Client: The target is the bacterial biotinylated protein TB7.3.

Target sequence: MTQEIEVLSEVTGTVWKVLATQGQRLAEGDTIAIIESMKMEIPVESPFAGTIRKLLVSEGQAVAEGAVLAVIERD

Starting minibinder: SSPEERRADAEARALIGKMRELLRDPEGLDVPEFYFYFEEAKARGASDEVREEVEEVFREFARVRRRNRIRALEEGAAQ

Predicted complex (target, then binder):
Amino acid sequence: MTQEIEVLSEVTGTVWKVLATQGQRLAEGDTIAIIESMKMEIPVESPFAGTIRKLLVSEGQAVAEGAVLAVIERD
Amino acid sequence: SSPEERRADAEARALIGKMRELLRDPEGLDVPEFYFYFEEAKARGASDEVREEVEEVFREFARVRRRNRIRALEEGAAQ
Repeated sequence: MTQEIEVLSEVTGTVWKVLATQGQRLAEGDTIAIIESMKMEIPVESPFAGTIRKLLVSEGQAVAEGAVLAVIERD
Repeated sequence: SSPEERRADAEARALIGKMRELLRDPEGLDVPEFYFYFEEAKARGASDEVREEVEEVFREFARVRRRNRIRALEEGAAQ
């Protein structure tokens, strides 16, 4: 049974904001972080209701497409 | 806007249309082809309206990718 899901960046860029914190409960679609890529601001959203178990990035950090940003335990 | 800007925005909107067409088949989503159109649309669009359209389509793409990934994990666990 899969309880924890890695949430990935779908774009290469820089973490502009981190809006979620470890232990925070999220609804589907809540923004975890915002990645800035060439003047575009791309929110990374939770794919389901759940709780952040790990937050693996900080504001200002460069990330590649496919980088793991957070681990969320699905409700 | 200038004729050049209108042409650039029209070209970008055509690429956005191709991105949306790829999203109509979420299970068969061609990720490299989507990124190709995404990069071309970003490079060509002149207006804020087109940039906002590119961002919106990319957000939908990201949602589809996340759903596809989760579905694949669930199917793997069921086997």

Consultant: Structures and binding outcomes alike are a computer model's predictions about the interface, not measurements.

Client: The first trial mutates the binder with Lys42→Met + Phe58→Trp. Lys42 rests on target Met38 and Met40, and Phe58 on target Glu10, Val11 and Ile42. What happens?

Consultant: The modelled interaction gets weaker. Met42 only grazes target Met38, while Trp58 leaves target Glu10 for the two methionines. Binder Tyr35 also loses a hydrogen bond to the target backbone, so the larger ring may shift the fit.

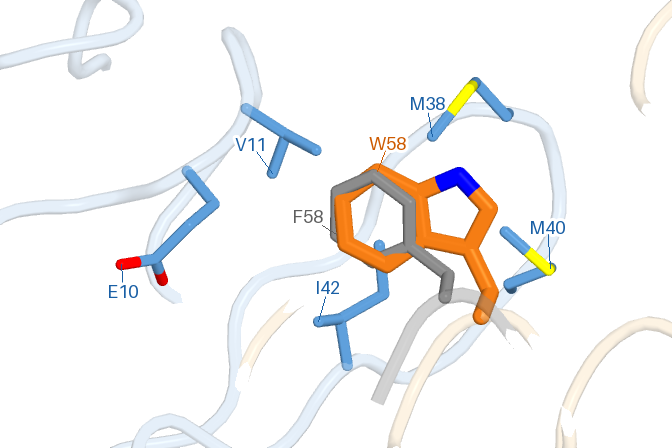
Phe58→Trp, with the old side chain gray, the new one orange, and target Glu10, Val11, Met38, Met40 and Ile42 blue. Throughout, dashed lines are the polar contacts of just the one model drawn; the text goes by what most predictions agree on, which may be fewer bonds.

Client: What about Glu55→Val + Arg66→Gln? Glu55 lies against target Met40, and Arg66 against target Val44.

Consultant: That is a predicted gain, and the variant becomes the parent sequence. Val55 touches target Met40 and Ile42, a greasy patch that probably suits it better than a charge. Gln66 hydrogen-bonds to the backbone of target Glu6 and meets Pro47. Either mutation could be responsible.

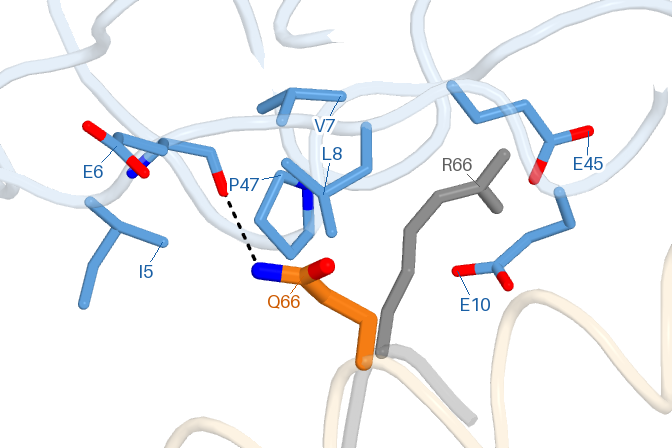
Arg66→Gln near target Glu6, Val7 and Pro47.

Client: Next is Gln66→Leu + Leu73→Thr. Gln66 has those Glu6 and Pro47 contacts, while Leu73 just brushes target Thr2 and Ile5.

Consultant: A large predicted loss follows. Leu66 still meets target Pro47, and Thr73 grazes target Gln3. Leucine's side chain cannot make the backbone hydrogen bond, and this site may prefer a polar group.

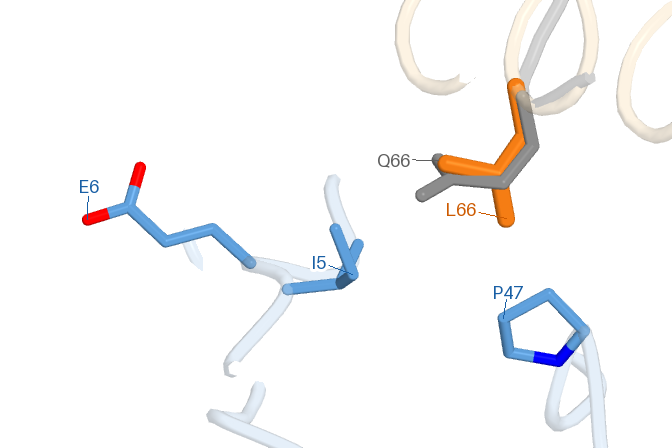
Gln66→Leu beside target Ile5, Glu6 and Pro47.

Client: And Tyr35→Arg + Phe58→Tyr? Tyr35, on the second helix, hydrogen-bonds to target Glu65 and the Glu10 backbone. Phe58, on the third, covers target Glu10, Val11 and Ile42.

Consultant: The modelled interaction gets much weaker, although Arg35 forms salt bridges with both glutamates and Tyr58 keeps the same partners. Binder Phe38 loses target Met40, and binder Val55 loses target Ile42, suggesting that the new charge pairs cannot make up for disturbed packing.

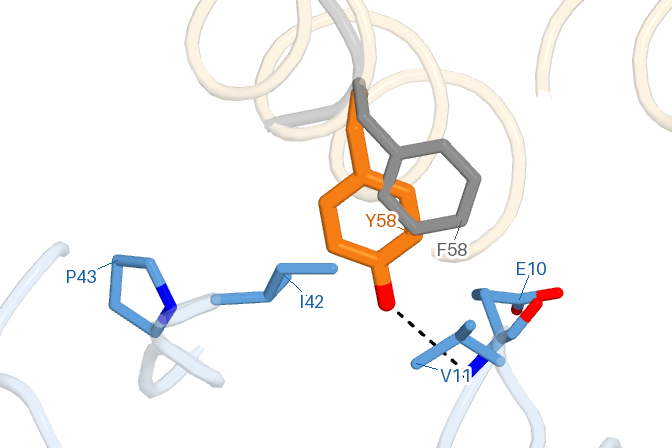
Phe58→Tyr among target Glu10, Val11, Ile42 and Pro43.

Client: How does Phe38→Leu + Ala77→Leu fare? Phe38 sits on target Val11 and Met40, and Ala77 has no lasting contact.

Consultant: It gives a large predicted loss. Neither leucine holds a steady contact with the target. The likelier cause is position 38, where leucine seems to lack the ring's reach.

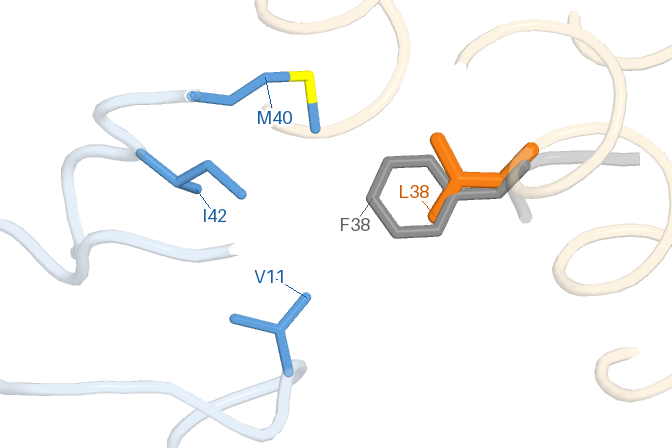
Phe38→Leu with target Val11, Met40 and Ile42.

Client: Consider Val55→Asp + Arg65→Met + Gln66→Glu. Val55 touches target Met40 and Ile42, Arg65 pairs with target Glu10, and Gln66 bonds to the target's Glu6 backbone.

Consultant: The predicted loss is large, and the binder has no reliable placement from which to read contacts. All three mutations make it more negative, which plausibly sits badly with a target face rich in glutamates.

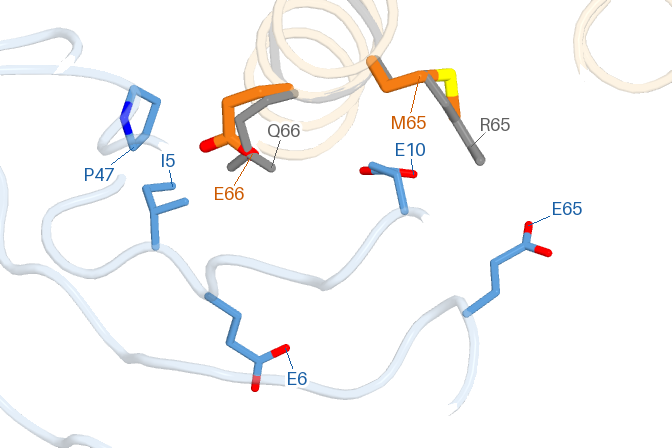
Gln66→Glu + Arg65→Met, laid onto the parent's pose, near target Glu6, Glu10, Pro47 and Glu65.

Client: What of Arg59→Tyr + Gln66→Tyr? Arg59 rests on target Pro43 and pairs with Glu45, while Gln66 meets target Glu6 and Pro47.

Consultant: Here the modelled interaction is far weaker, and the binder's position is uncertain. Giving up a salt bridge while fitting in two bulky rings could be the problem, but no contacts are available to confirm it.

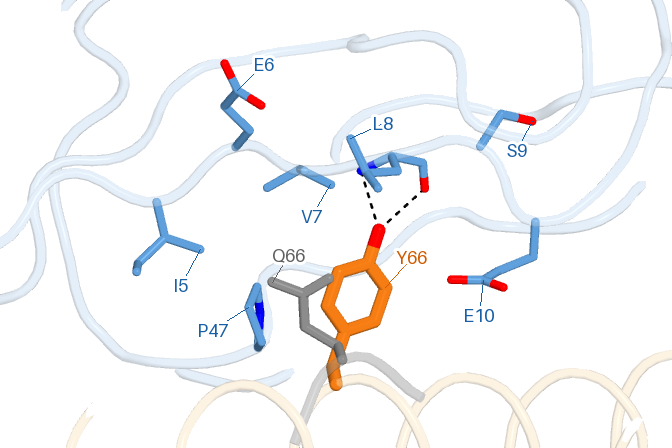
Gln66→Tyr alongside target Glu6, Val7, Leu8 and Pro47.

Client: Then comes Phe58→His + Ile70→Trp. Phe58 covers target Glu10, Val11 and Ile42, and Ile70 nestles against target Ile5, Pro47 and Phe48.

Consultant: This brings a large predicted loss. His58 bonds to the target's Glu10 backbone but gives up Val11. Trp70 touches target Ile5 and Arg74, leaving Pro47 and Phe48. Both hydrophobic patches appear less well covered.

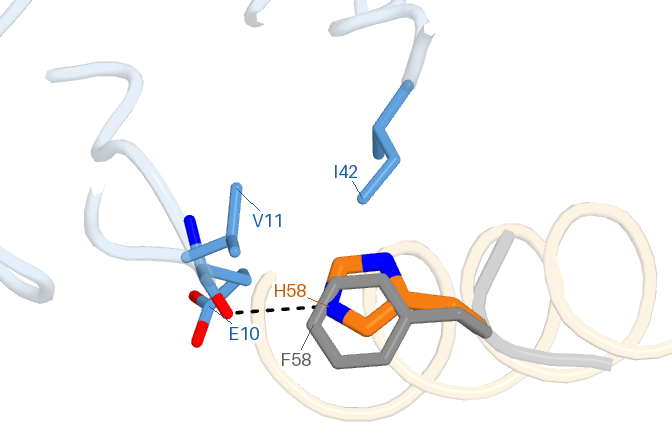
Phe58→His against target Glu10, Val11 and Ile42.

Client: How about Lys42→Ala + Gln66→Arg? Lys42 hydrogen-bonds to target Ser37 and lies on Met38 and Met40. Gln66 has its bond to the target's Glu6 backbone.

Consultant: The modelled interaction gets stronger, and both mutations enter the parent sequence. Ala42 keeps both methionines, and binder Phe38 and Glu39 now reach target Met38, perhaps because alanine leaves room. Arg66 touches target Pro47 without the backbone bond, so that bond is not indispensable.

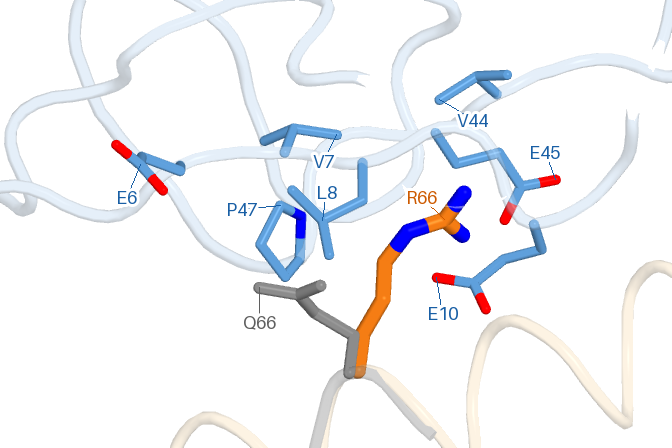
Gln66→Arg near target Glu6, Glu45 and Pro47.

Client: Next, Phe38→Leu + Arg63→Asp. Phe38 now spans target Met38 and Met40, and Arg63 forms a salt bridge with target Glu45.

Consultant: The result is a large predicted loss. Leu38 retains only target Met38, Asp63 has no steady partner, and binder Val55 slips off target Ile42. Leucine again covers less, and aspartate probably repels target Glu45.

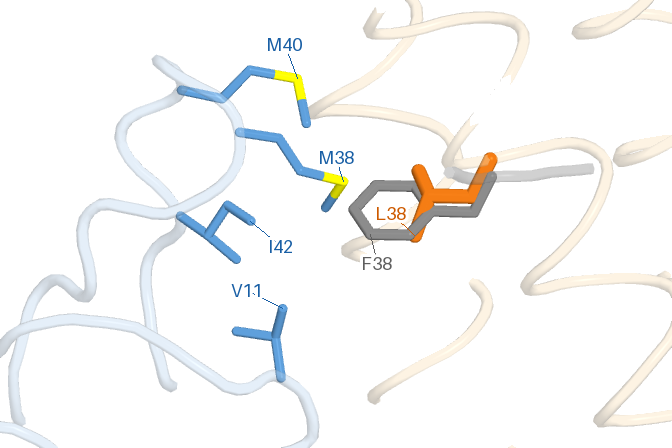
Phe38→Leu beside target Val11, Met38, Met40 and Ile42.

Client: What happens with Tyr35→Arg + Val55→Ser + Glu74→Asp? Tyr35 bonds to target Glu10 and Glu65, Val55 touches target Met40 and Ile42, and Glu74 pairs with target Arg74.

Consultant: The modelled interaction weakens. Arg35 pairs with both glutamates, Ser55 bonds to the target's Glu41 backbone, and Asp74 keeps its salt bridge while adding target Met1 and Thr2. These mostly polar additions may not repay the loss of valine's packing or tyrosine's ring.

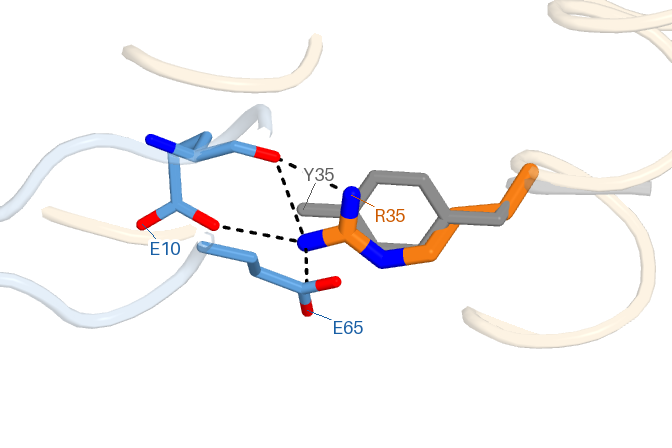
Tyr35→Arg with target Glu10 and Glu65.

Client: And Val55→Leu + Phe58→Trp + Ile70→Leu? On the target, Val55 meets Met40 and Ile42, Phe58 meets Glu10, Val11 and Ile42, and Ile70 meets Ile5, Pro47 and Phe48.

Consultant: There is a large predicted loss, though all three keep their partners. Binder Ala62 loses target Glu10, but other contacts appear, including a salt bridge from binder Arg66 to that glutamate. The contacts don't explain the result, though side-chain shape may matter.

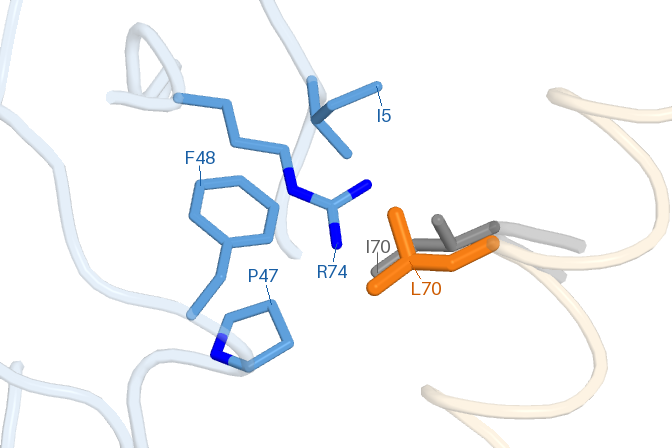
Ile70→Leu among target Ile5, Pro47, Phe48 and Arg74.

Client: What does Arg66→Lys + Arg69→Val do? Arg66 leans on target Pro47, and Arg69 on target Leu8.

Consultant: It weakens the modelled interaction. Lys66 keeps Pro47, but Val69 has no steady contact, probably being too short. Nearby, binder Arg65 loses its packing against target Glu10, and binder Ile70 parts from target Ile5.

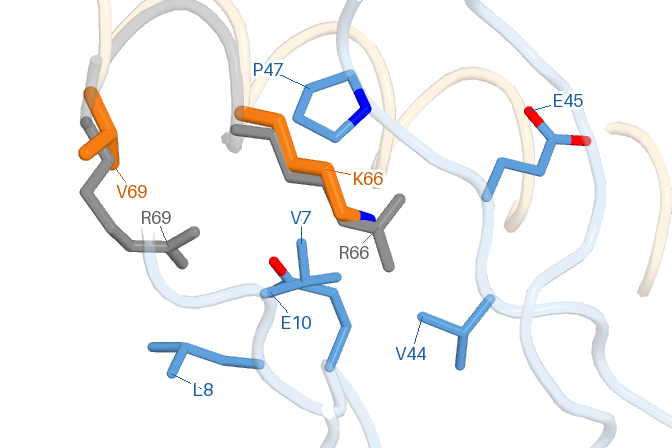
Arg66→Lys + Arg69→Val near target Leu8, Glu10 and Pro47.

Client: Take Arg51→Trp + Arg63→Lys + Arg69→Val. Arg51 bonds to the backbone of target Met38, Arg63 pairs with target Glu45, and Arg69 touches target Leu8.

Consultant: The predicted loss is large, with no dependable arrangement of the complex. Replacing three arginines may loosen several holds along the third helix, but their individual costs can't be separated.

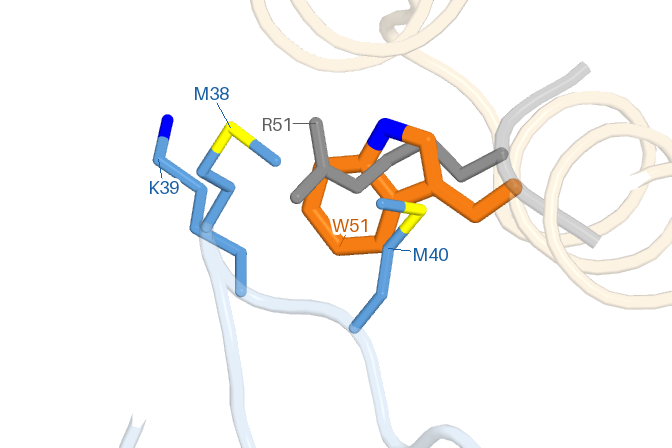
Arg51→Trp by target Met38, Lys39 and Met40.

Client: How does Arg59→Val + Glu74→Tyr compare? Arg59 touches target Pro43 and pairs with Glu45, and Glu74 pairs with target Arg74.

Consultant: The modelled interaction is essentially unchanged, so the parent sequence stays. Val59 keeps target Pro43, and Tyr74 lies against target Gln3 and hydrogen-bonds to it. The two salt bridges seem either dispensable or offset by the new contacts.

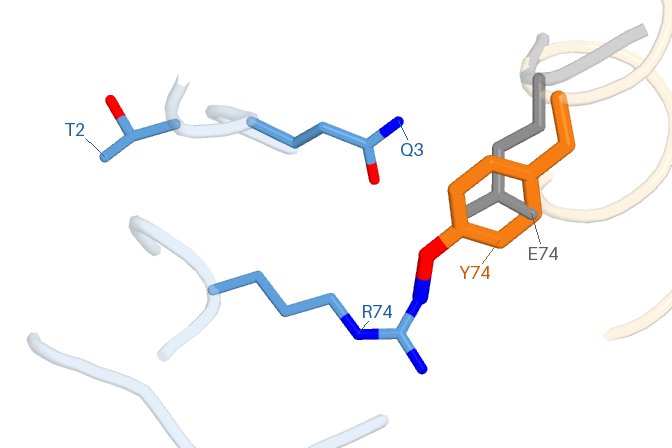
Glu74→Tyr with target Thr2, Gln3 and Arg74.

Client: What about Tyr35→Trp + Val54→Ile? Tyr35 hydrogen-bonds to target Glu65 and the Glu10 backbone, and Val54 touches target Met40.

Consultant: That gives a predicted loss. Ile54 keeps Met40, while Trp35 rests on target Val11 and makes neither hydrogen bond. Losing those bonds is the likelier cause.

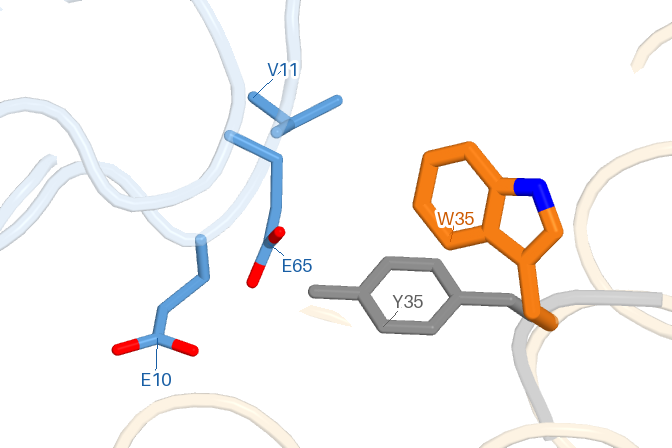
Tyr35→Trp beside target Glu10, Val11 and Glu65.

Client: Next is Ile70→Glu + Glu74→Tyr. Ile70 sits on target Ile5, Pro47 and Phe48, and Glu74 has its salt bridge to target Arg74.

Consultant: The modelled interaction gets weaker. Glu70 only brushes target Arg74, and Tyr74 finds no steady partner. Since Tyr74 is tolerated alongside Val59, the cost probably comes from putting a charge at a hydrophobic patch.

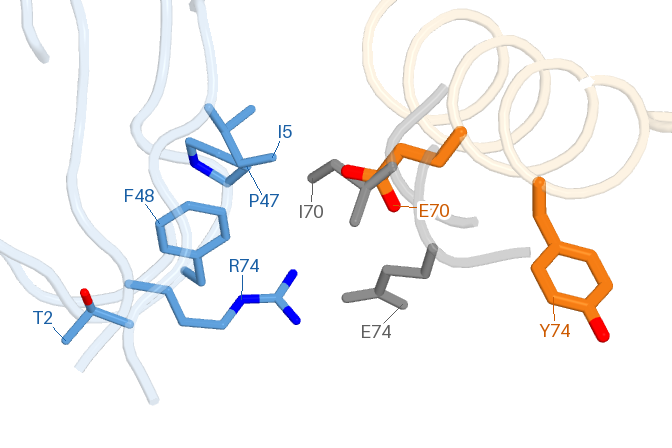
Ile70→Glu + Glu74→Tyr near target Ile5, Pro47, Phe48 and Arg74.

Client: And Glu39→Ile + Gly45→Met + Arg66→Gln? Glu39 touches target Met38, Gly45 sits in a binder loop without a steady contact, and Arg66 touches target Pro47.

Consultant: This is a predicted gain, and all three join the parent sequence. Ile39 lies on target Met38, Met45 reaches target Met40, and Gln66 regains the bond to the target's Glu6 backbone. A few contacts lapse, including binder Ala42 with target Met40. Greasier surroundings for the methionines plausibly help, though no mutation is tested alone.

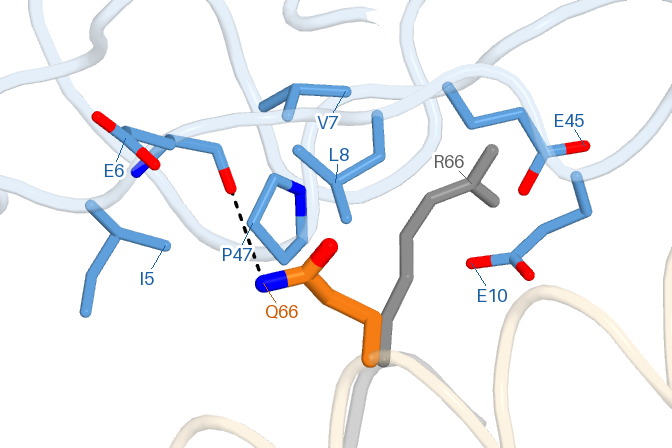
Arg66→Gln alongside target Ile5, Glu6 and Pro47.

Client: What comes of Phe38→His + Arg69→Ser? Phe38 spans target Met38 and Met40, while Arg69 touches target Leu8 and pairs with Glu10.

Consultant: The modelled interaction becomes much weaker, and the binder cannot be placed with confidence. Histidine may be too polar for the methionines, and serine too short to stand in for arginine.

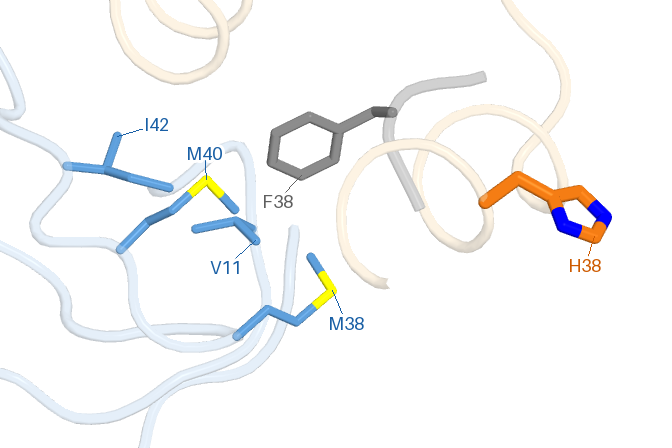
Phe38→His, laid onto the parent's pose, with target Val11, Met38, Met40 and Ile42.

Client: Which design is best overall?

Consultant: The one carrying Glu39→Ile + Lys42→Ala + Gly45→Met + Glu55→Val + Arg66→Gln. It shows a large predicted gain over the start, with a confidently modelled interface.

Its sequence: SSPEERRADAEARALIGKMRELLRDPEGLDVPEFYFYFIEAAARMASDEVREEVVEVFREFARVRQRNRIRALEEGAAQ

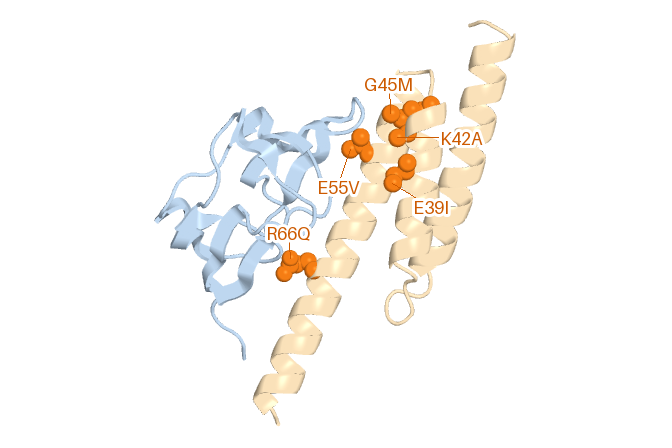
The whole final complex, with the target pale blue, the binder pale orange, and side chains that differ from the start as orange spheres.

Client: So what does this target want from a binder?

Consultant: The predictions favor hydrophobic cover for target Met38 and Met40, supplied by binder Phe38, Ile39, a small Ala42, Met45, Val54 and Val55. They also favor binder Phe58 over target Val11 and Ile42, and binder Ile70 against target Ile5, Pro47 and Phe48.

Around that packing, they favor polar groups matched to the acidic surface. Binder Tyr35 bonds to target Glu65 and the Glu10 backbone, binder Arg63 pairs with target Glu45, and binder Arg65 and Arg69 pair with target Glu10. Glutamine and arginine at binder position 66 both appear in predicted gains, while positions 59 and 74 look more flexible.

Because the mutations come in groups, each preference is an inference. The predictions argue against shrinking Phe38, swapping Phe58 for another ring, replacing Tyr35, shortening Arg69, putting polar side chains at binder positions 55 or 70, and adding acids opposite the target's glutamates.